The target is a bacterial transcriptional regulator of the BadM/Rrf2 family.

Target sequence: MRITTRGRYALRATLALARLSMDGSPVSISRLSEKEQISSVFLEQIFFKLRKAGIVESIRGPGGGFKISQPLDQITIKNVLDAAGEGLVLSPCGNIKKSCSHLNDCISYAIWAEATELVNNFFSSMTLGSIIKKYSAQFDNNIASCKD

Starting minibinder: SKEERERRRFYRELDRELAKMERAGFEPDLVEFFRDIGRLFRNGYVPRKQFKEFKRLFKKLKRAFREYLKRKAQ

Predicted structure:
Amino acid sequence: MRITTRGRYALRATLALARLSMDGSPVSISRLSEKEQISSVFLEQIFFKLRKAGIVESIRGPGGGFKISQPLDQITIKNVLDAAGEGLVLSPCGNIKKSCSHLNDCISYAIWAEATELVNNFFSSMTLGSIIKKYSAQFDNNIASCKD
Amino acid sequence: SKEERERRRFYRELDRELAKMERAGFEPDLVEFFRDIGRLFRNGYVPRKQFKEFKRLFKKLKRAFREYLKRKAQ
Repeated sequence: MRITTRGRYALRATLALARLSMDGSPVSISRLSEKEQISSVFLEQIFFKLRKAGIVESIRGPGGGFKISQPLDQITIKNVLDAAGEGLVLSPCGNIKKSCSHLNDCISYAIWAEATELVNNFFSSMTLGSIIKKYSAQFDNNIASCKD
Repeated sequence: SKEERERRRFYRELDRELAKMERAGFEPDLVEFFRDIGRLFRNGYVPRKQFKEFKRLFKKLKRAFREYLKRKAQ
């Protein structure tokens, strides 16, 4: 399994957008580029795909930029990786599982299939909202109350 | 906690066994897949059900590795 550079950047950029736009204000590509250390050209490519998938929307004009277009609890990590295009590569033969020449190794194929299902279920069970809430709770606990 | 110790012990075993499989040339892409799942699950919050599923799956991989070693020794 490989989370590609495109997949990693899509996840980081979308999470940064969600955090920086908590007050509802759009966030510029240049601000995201500076915050996440991702080139503006690459972020434009990523956000074009995320907009096409309905995950983000663009706001034109002064003070414009991008914002999340759906409730954070409705956007799965799987959604972001799929929208990025080839954000997650699970097989050496790409996403063509049945046509892989390694299928004659039945034990290895069965383990591949189960591992694939485990990973897909994991990413489909996680949302942007759940990740942001978890980090906020952990941060508050580490500062205000019990630790270990 | 008891669960945190269980998970730390499992991931140490995971790393050790995957390194053995890699050095033996056993299924390099599948070994790397398990290594990536291990990184993903170790660094994120993973419900106990999914952690147990990963443990069962790793047990299947170890069994396949033992069979590989038997065939290679012949």

Every structure and binding effect here is a computer prediction, not a measurement.

## Mutant 1

The starting binder is the best design so far. Its Phe41, in helix 2, rests on target Leu118 and Phe122, and its loop residue Tyr45 on target Lys134. Are p.Phe41Trp and p.Tyr45Gln worth making?

Probably not; binding is predicted to fall, so both are dropped. Trp41 keeps the same partners, Gln45 only grazes Lys134, and helix 2 loses contacts elsewhere. Either the bulkier ring at 41 or the missing ring at 45 could be responsible.

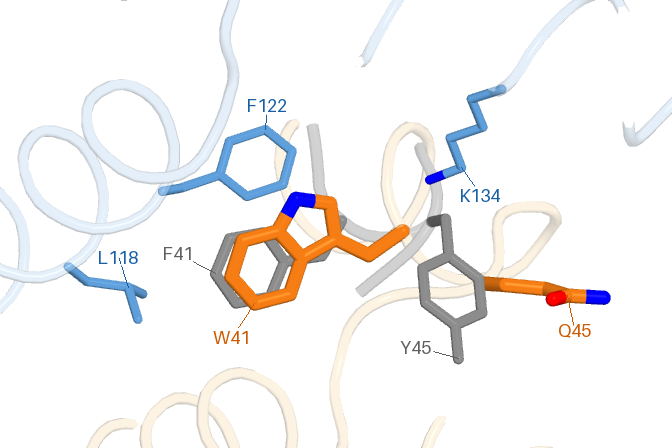
p.Phe41Trp and p.Tyr45Gln with target Leu118, Phe122 and Lys134, showing old side chains in gray, new ones in orange and target residues in blue. Dashes in these pictures mark polar contacts in a single prediction; a bond that most other predictions lack is treated as absent in the text.

## Mutant 2

In binder helix 2, Asp29 brushes target Pro92 and Trp112, Leu30 sits against Ser108, Ile111 and Trp112, and Asp36 meets Met1. Keep or cut p.Asp29Met, p.Leu30Phe and p.Asp36Tyr?

Cut; predicted binding worsens sharply. No reliable bound arrangement emerges. Three larger side chains may crowd the interface, but none can be singled out.

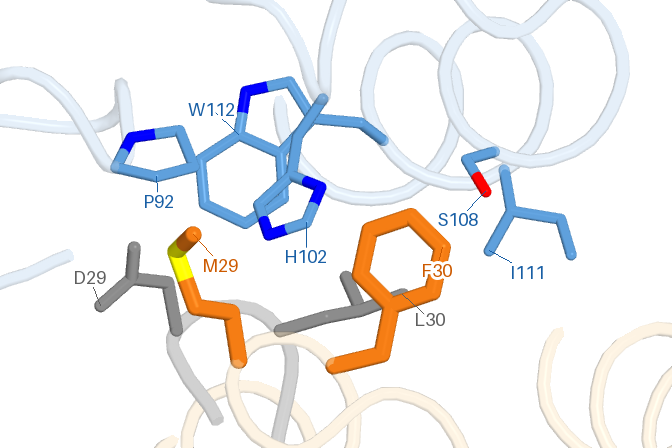
p.Leu30Phe and p.Asp29Met with target Pro92, Ser108, Ile111 and Trp112.

## Mutant 3

Binder loop residue Glu27 hydrogen-bonds to target Ser108 near the like-charged Asp105. Binder Ile37 touches target Ala115 and Val119, and binder Lys60 forms a salt bridge with target Glu114. Is binding stronger or weaker with p.Glu27Asn, p.Ile37Tyr and p.Lys60Gln?

Weaker, by prediction, and the mutant is dropped. Asn27 keeps the hydrogen bond without the repulsion, but Gln60 trades the salt bridge for contact with target Ile111. Tyr37 reaches target Met1, Leu118 and Val119, while binder Phe41 loses Leu118. The lost charge pair or the intruding ring may explain the decline.

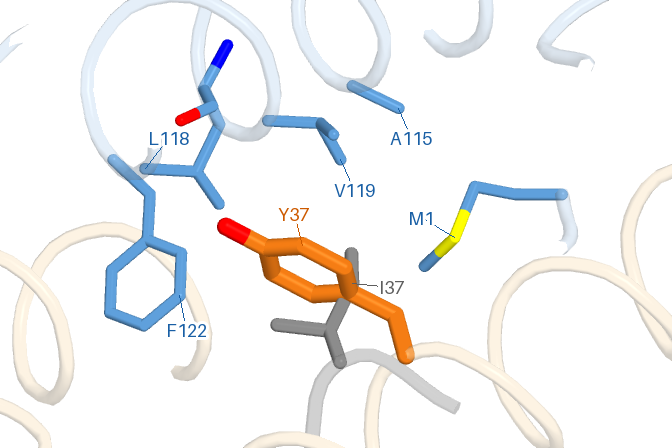
p.Ile37Tyr with target Met1, Ala115, Leu118 and Val119.

## Mutant 4

In binder helix 3, Phe54 contacts target Leu118, and Leu57 lies across Ile111, Glu114 and Ala115. Do p.Phe54Asn and p.Leu57Phe raise, lower or preserve binding?

They lower predicted binding greatly and are discarded. The binder's placement becomes uncertain. Polar asparagine probably covers Leu118 poorly, and phenylalanine may be too large at 57.

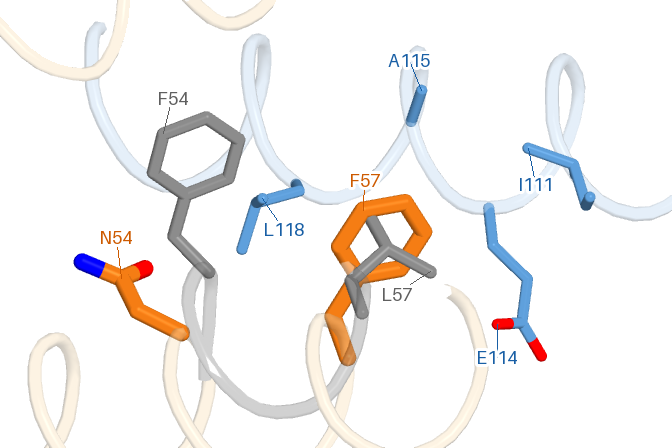
p.Leu57Phe and p.Phe54Asn with target Ile111, Glu114, Ala115 and Leu118.

## Mutant 5

Binder Phe33 spans target Met1, Leu90, Trp112, Ala115, Thr116 and Val119. Further along helix 2, binder Leu40 touches target Phe122 and Phe123. Do p.Phe33Leu and p.Leu40Phe help or hurt?

They hurt predicted binding and are not kept. The binder shifts, Leu33 retains only Trp112 and Ala115, and Phe40 only Phe123. Leucine may lack the reach for this hydrophobic patch, though its effect is not isolated.

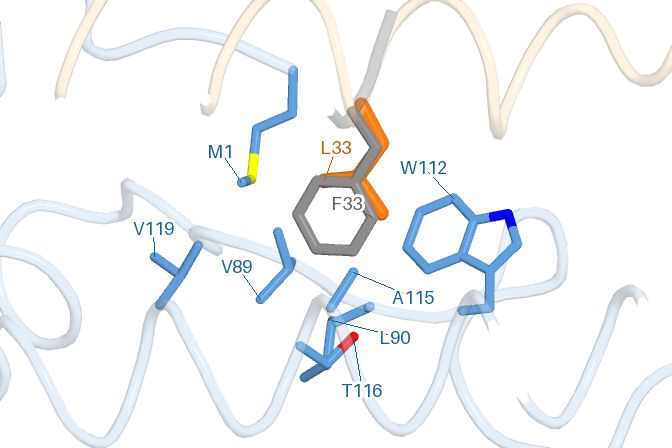
p.Phe33Leu with target Met1, Leu90, Trp112, Ala115, Thr116 and Val119.

## Mutant 6

Binder Ile37 meets target Ala115 and Val119, binder Tyr45 meets Lys134, and binder Leu61, in helix 3, meets Ile111. Are p.Ile37Leu, p.Tyr45Ala and p.Leu61Ile worthwhile?

Probably not; a steep fall in binding is predicted, so they are dropped. The binder repositions, with Leu37 moving to target Phe123, Ala45 still touching Lys134, and Ile61 only skimming Ile111 and Trp112. Leucine and isoleucine branch differently, so even these swaps may spoil a close fit.

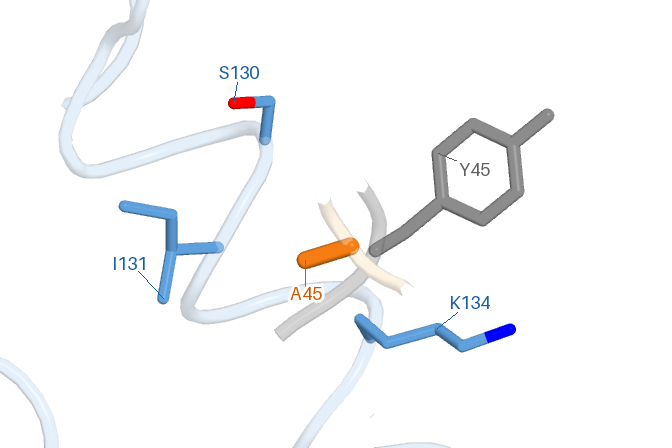
p.Tyr45Ala, with the designs superimposed, beside target Ser130, Ile131 and Lys134.

## Mutant 7

Binder Leu40 lies against target Phe122 and Phe123. What is the call on p.Leu40Glu: keep, cut or indifferent?

Indifferent; predicted binding is about flat, and the best design so far stands. Glu40 leaves both rings, touches target Met1 and forms a salt bridge with target Arg8. The charge pair plausibly offsets the lost hydrophobic contact.

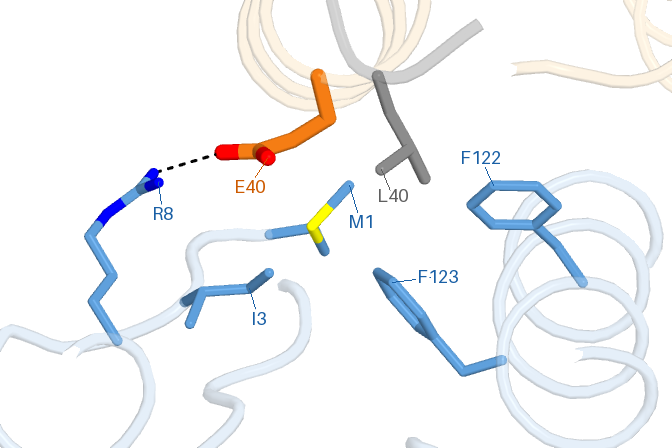
p.Leu40Glu with target Met1, Arg8, Phe122 and Phe123.

## Mutant 8

Again starting from binder Leu40 against target Phe122 and Phe123, does p.Leu40Phe alone make binding stronger or weaker?

Weaker, as modelled, so leucine stays. Phe40 touches target Ile3 and Phe123 but loses Phe122, the binder shifts, and its Asp36 leaves target Met1. A rigid ring seems to fit worse than leucine or flexible glutamate. This mutation may also account for some or all of mutant 5's decline.

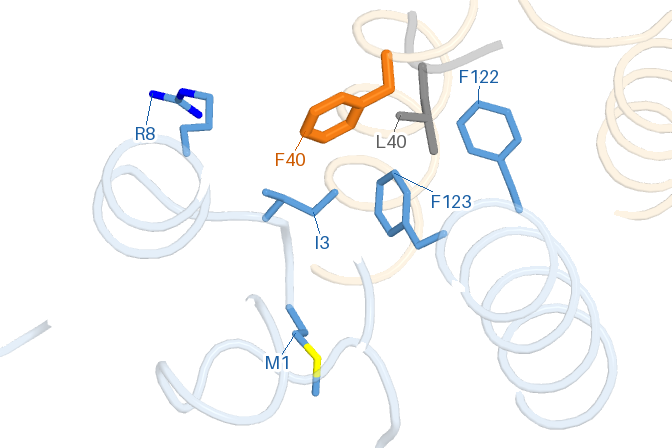
p.Leu40Phe with target Ile3, Phe122 and Phe123.

## Mutant 9

Binder Phe33 covers the patch around target Trp112 and Ala115, and neighboring Phe34 touches target Ile111. Do p.Phe33Met and p.Phe34Leu raise, lower or preserve binding?

They raise predicted binding, making this the best design so far. Met33 retains target Met1, Leu90, Trp112 and Ala115 but loses Thr116 and Val119. Leu34 has no stable target contact, and binder Gln50 loosens from target Phe122. These contacts do not explain the gain, although flexible methionine may settle more comfortably.

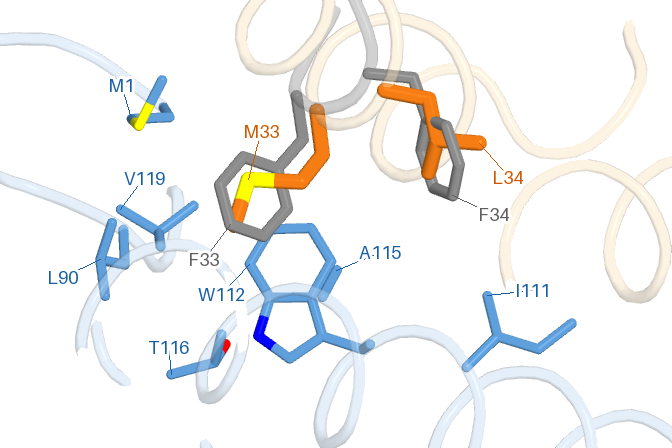
p.Phe33Met and p.Phe34Leu with target Met1, Leu90, Ile111, Trp112 and Ala115.

## Mutant 10

Binder Glu27 hydrogen-bonds to target Ser108, and binder Asp29 now rests on target Pro92. In helix 3, binder Gln50 only brushes target Leu118, Phe122 and Ser125. How do p.Glu27Ser, p.Asp29Pro and p.Gln50Met rate: helpful, harmful or neutral?

Helpful to predicted binding, so all three join the best design so far. Ser27 gives up the hydrogen bond and grazes target His102, Pro29 touches Pro92 and His102, and Met50 settles on Asn121 and Phe122. Binder Leu30 and Met33 gain target Leu103 and Val119, respectively. Proline may steady the start of helix 2, and methionine may suit the aromatic surface, but their contributions cannot be separated.

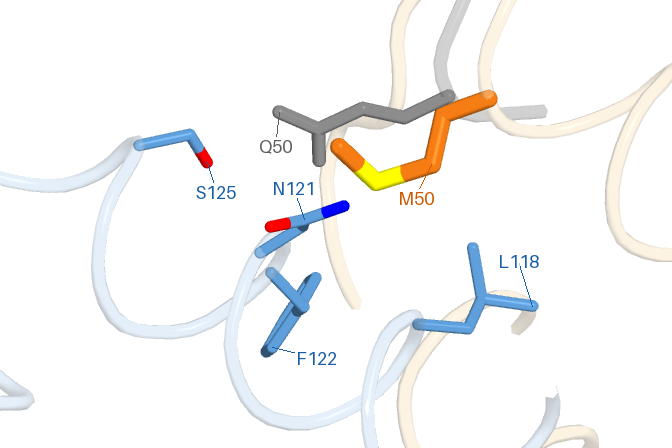
p.Gln50Met with target Leu118, Asn121, Phe122 and Ser125.

## Mutant 11

Binder Leu40 now touches target Met1, Phe122 and Phe123, while binder Lys60 leans on target Ile111 and pairs with Glu114. Are p.Leu40Val and p.Lys60Met worth it?

Probably not; predicted binding drops heavily, and neither is kept. No dependable complex is modelled. Valine may be too short, and methionine cannot form the salt bridge.

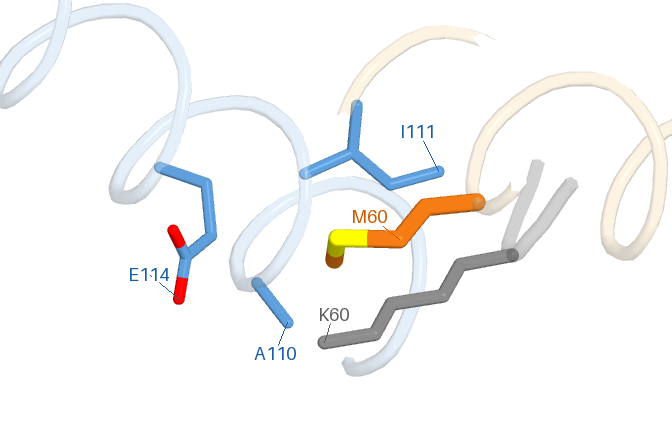
p.Lys60Met with target Ala110, Ile111 and Glu114.

## Mutant 12

Binder Ser27 grazes target His102, binder Leu57 covers Ile111, Glu114 and Ala115, and binder Lys60 pairs with Glu114. Keep or cut p.Ser27Phe, p.Leu57Asn and p.Lys60Val?

Cut; predicted binding is far worse. The binder has no well-defined position. Losing both a hydrophobic contact and a salt bridge from helix 3 is a likely cause, though Phe27 may contribute.

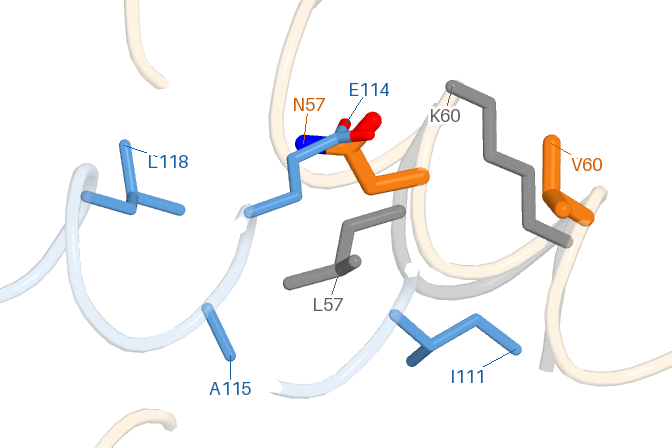
p.Leu57Asn and p.Lys60Val, with the designs superimposed, beside target Ile111, Glu114 and Ala115.

## Mutant 13

Binder Leu30 nestles among target Leu103, Ser108, Ile111 and Trp112, and binder Phe54 touches target Leu118. Is binding stronger or weaker with p.Leu30Arg and p.Phe54Trp?

Much weaker in the prediction, so both are dropped. The binder moves, Arg30 keeps only Trp112, and Trp54 stays on Leu118. A long, charged side chain probably suits the largely hydrophobic site at 30 poorly, though tryptophan's bulk may also matter.

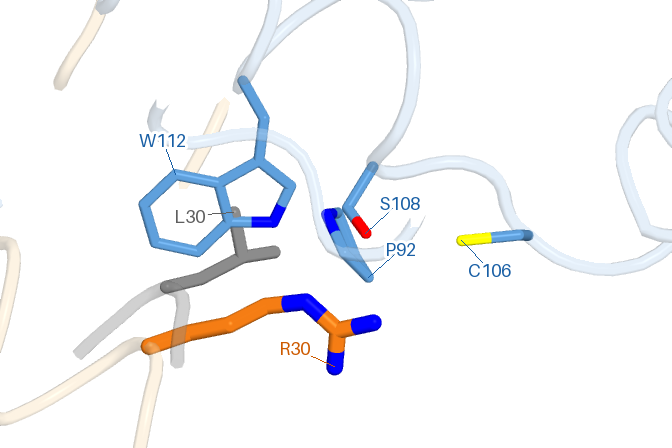
p.Leu30Arg, with the designs superimposed, beside target Pro92, Ser108 and Trp112.

## Mutant 14

Binder Tyr45 lightly touches target Lys134, and binder Leu57 rests on Ile111, Glu114 and Ala115. Do p.Tyr45Phe and p.Leu57Asp raise, lower or preserve binding?

They lower predicted binding markedly and are discarded. No trustworthy binding mode appears. Aspartate is the likelier cause, since it would put negative charge beside Glu114 and remove hydrophobic cover.

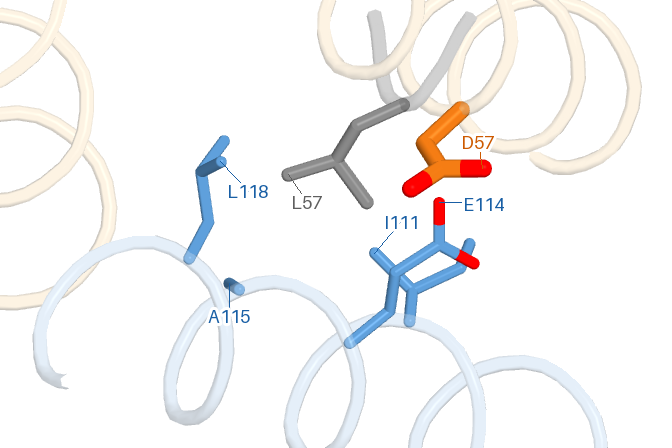
p.Leu57Asp, with the designs superimposed, beside target Ile111, Glu114 and Ala115.

## Mutant 15

Binder Met50 contacts target Asn121 and Phe122. Is p.Met50Phe helpful, harmful or neutral?

It helps predicted binding and gives a new best design so far. Phe50 keeps both partners and adds target Leu118 and Ser125, suggesting that a broad ring covers this helix surface better. Elsewhere, binder Glu32 and Asp36 gain salt bridges to target Lys147, while binder Leu30, Met33 and Val46 lose some contact.

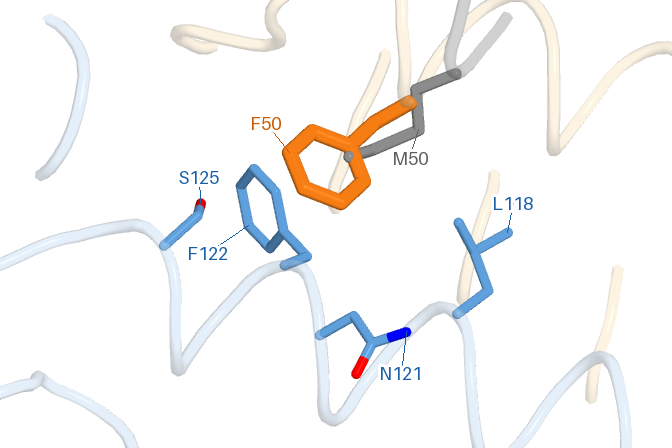
p.Met50Phe with target Leu118, Asn121, Phe122 and Ser125.

## Mutant 16

Binder Glu53, in helix 3, touches target Leu118. Is p.Glu53Arg worth making?

Not for binding; little change is expected, and glutamate stays. Arg53 also touches Leu118, so the contact probably depends on the side chain's hydrocarbon portion rather than its charge.

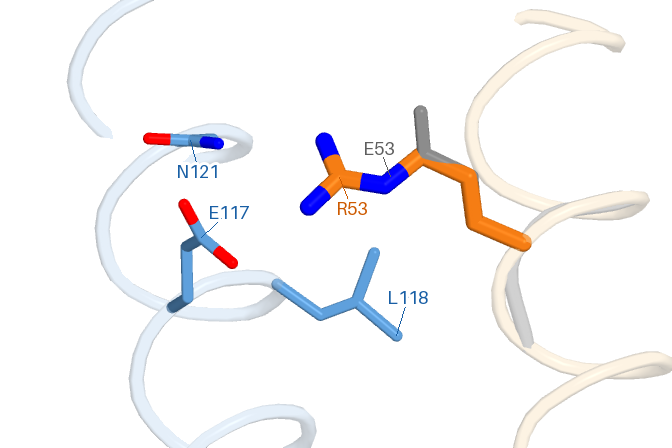
p.Glu53Arg with target Glu117, Leu118 and Asn121.

## Mutant 17

Binder Asp36 hydrogen-bonds to the backbone of target Met1 and pairs with target Lys147, while binder Leu61 touches target Ile111. Keep or cut p.Asp36Asn and p.Leu61Ala?

Cut; predicted binding worsens. Asn36 keeps the hydrogen bond, but both salt bridges to Lys147 vanish. Ala61 hardly reaches Ile111, which binder Leu57 also leaves. Either loss could matter, and a new salt bridge from binder Arg56 to target Glu114 apparently fails to compensate.

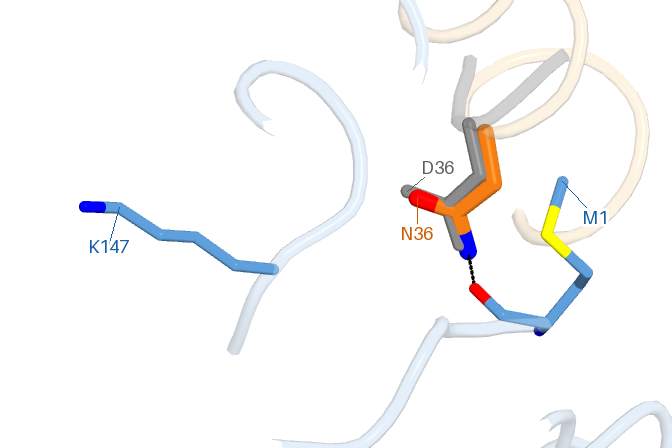
p.Asp36Asn with target Met1 and Lys147.

## What the predictions favor

The best design overall is mutant 15, carrying p.Glu27Ser, p.Asp29Pro, p.Phe33Met, p.Phe34Leu and p.Gln50Phe. It is predicted to bind far better than the starting binder, with a confidently modelled interface.

Final sequence: SKEERERRRFYRELDRELAKMERAGFSPPLVEMLRDIGRLFRNGYVPRKFFKEFKRLFKKLKRAFREYLKRKAQ

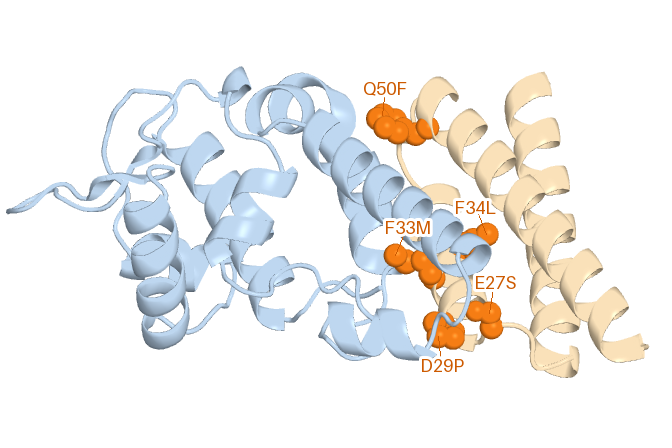
The final complex, with the target pale blue, the binder pale orange and side chains that differ from the start as orange spheres.

The predictions favor a closely fitted hydrophobic face along the target helix that carries Ile111 through Phe123. Binder Leu30, Leu57 and Leu61 surround target Ile111, binder Met33 and Ile37 meet Ala115, and binder Phe41, Phe50 and Phe54 cover Leu118. Phenylalanine at 50 is the only gain traced to a single mutation.

At the edges, the predictions favor keeping binder Lys60 opposite target Glu114 and binder Glu32 and Asp36 near target Lys147. In the final model, binder Tyr45 also hydrogen-bonds to target Tyr135. Binder position 53 accepts either charge, and position 40 accepted glutamate in the starting design, with target Arg8 as a partner.

The predictions argue against phenylalanine at binder position 40, and against replacing Leu30 or Leu57 with bulky or polar residues or removing the charge at 60. Those last three cautions are less certain, because each mutation came with others.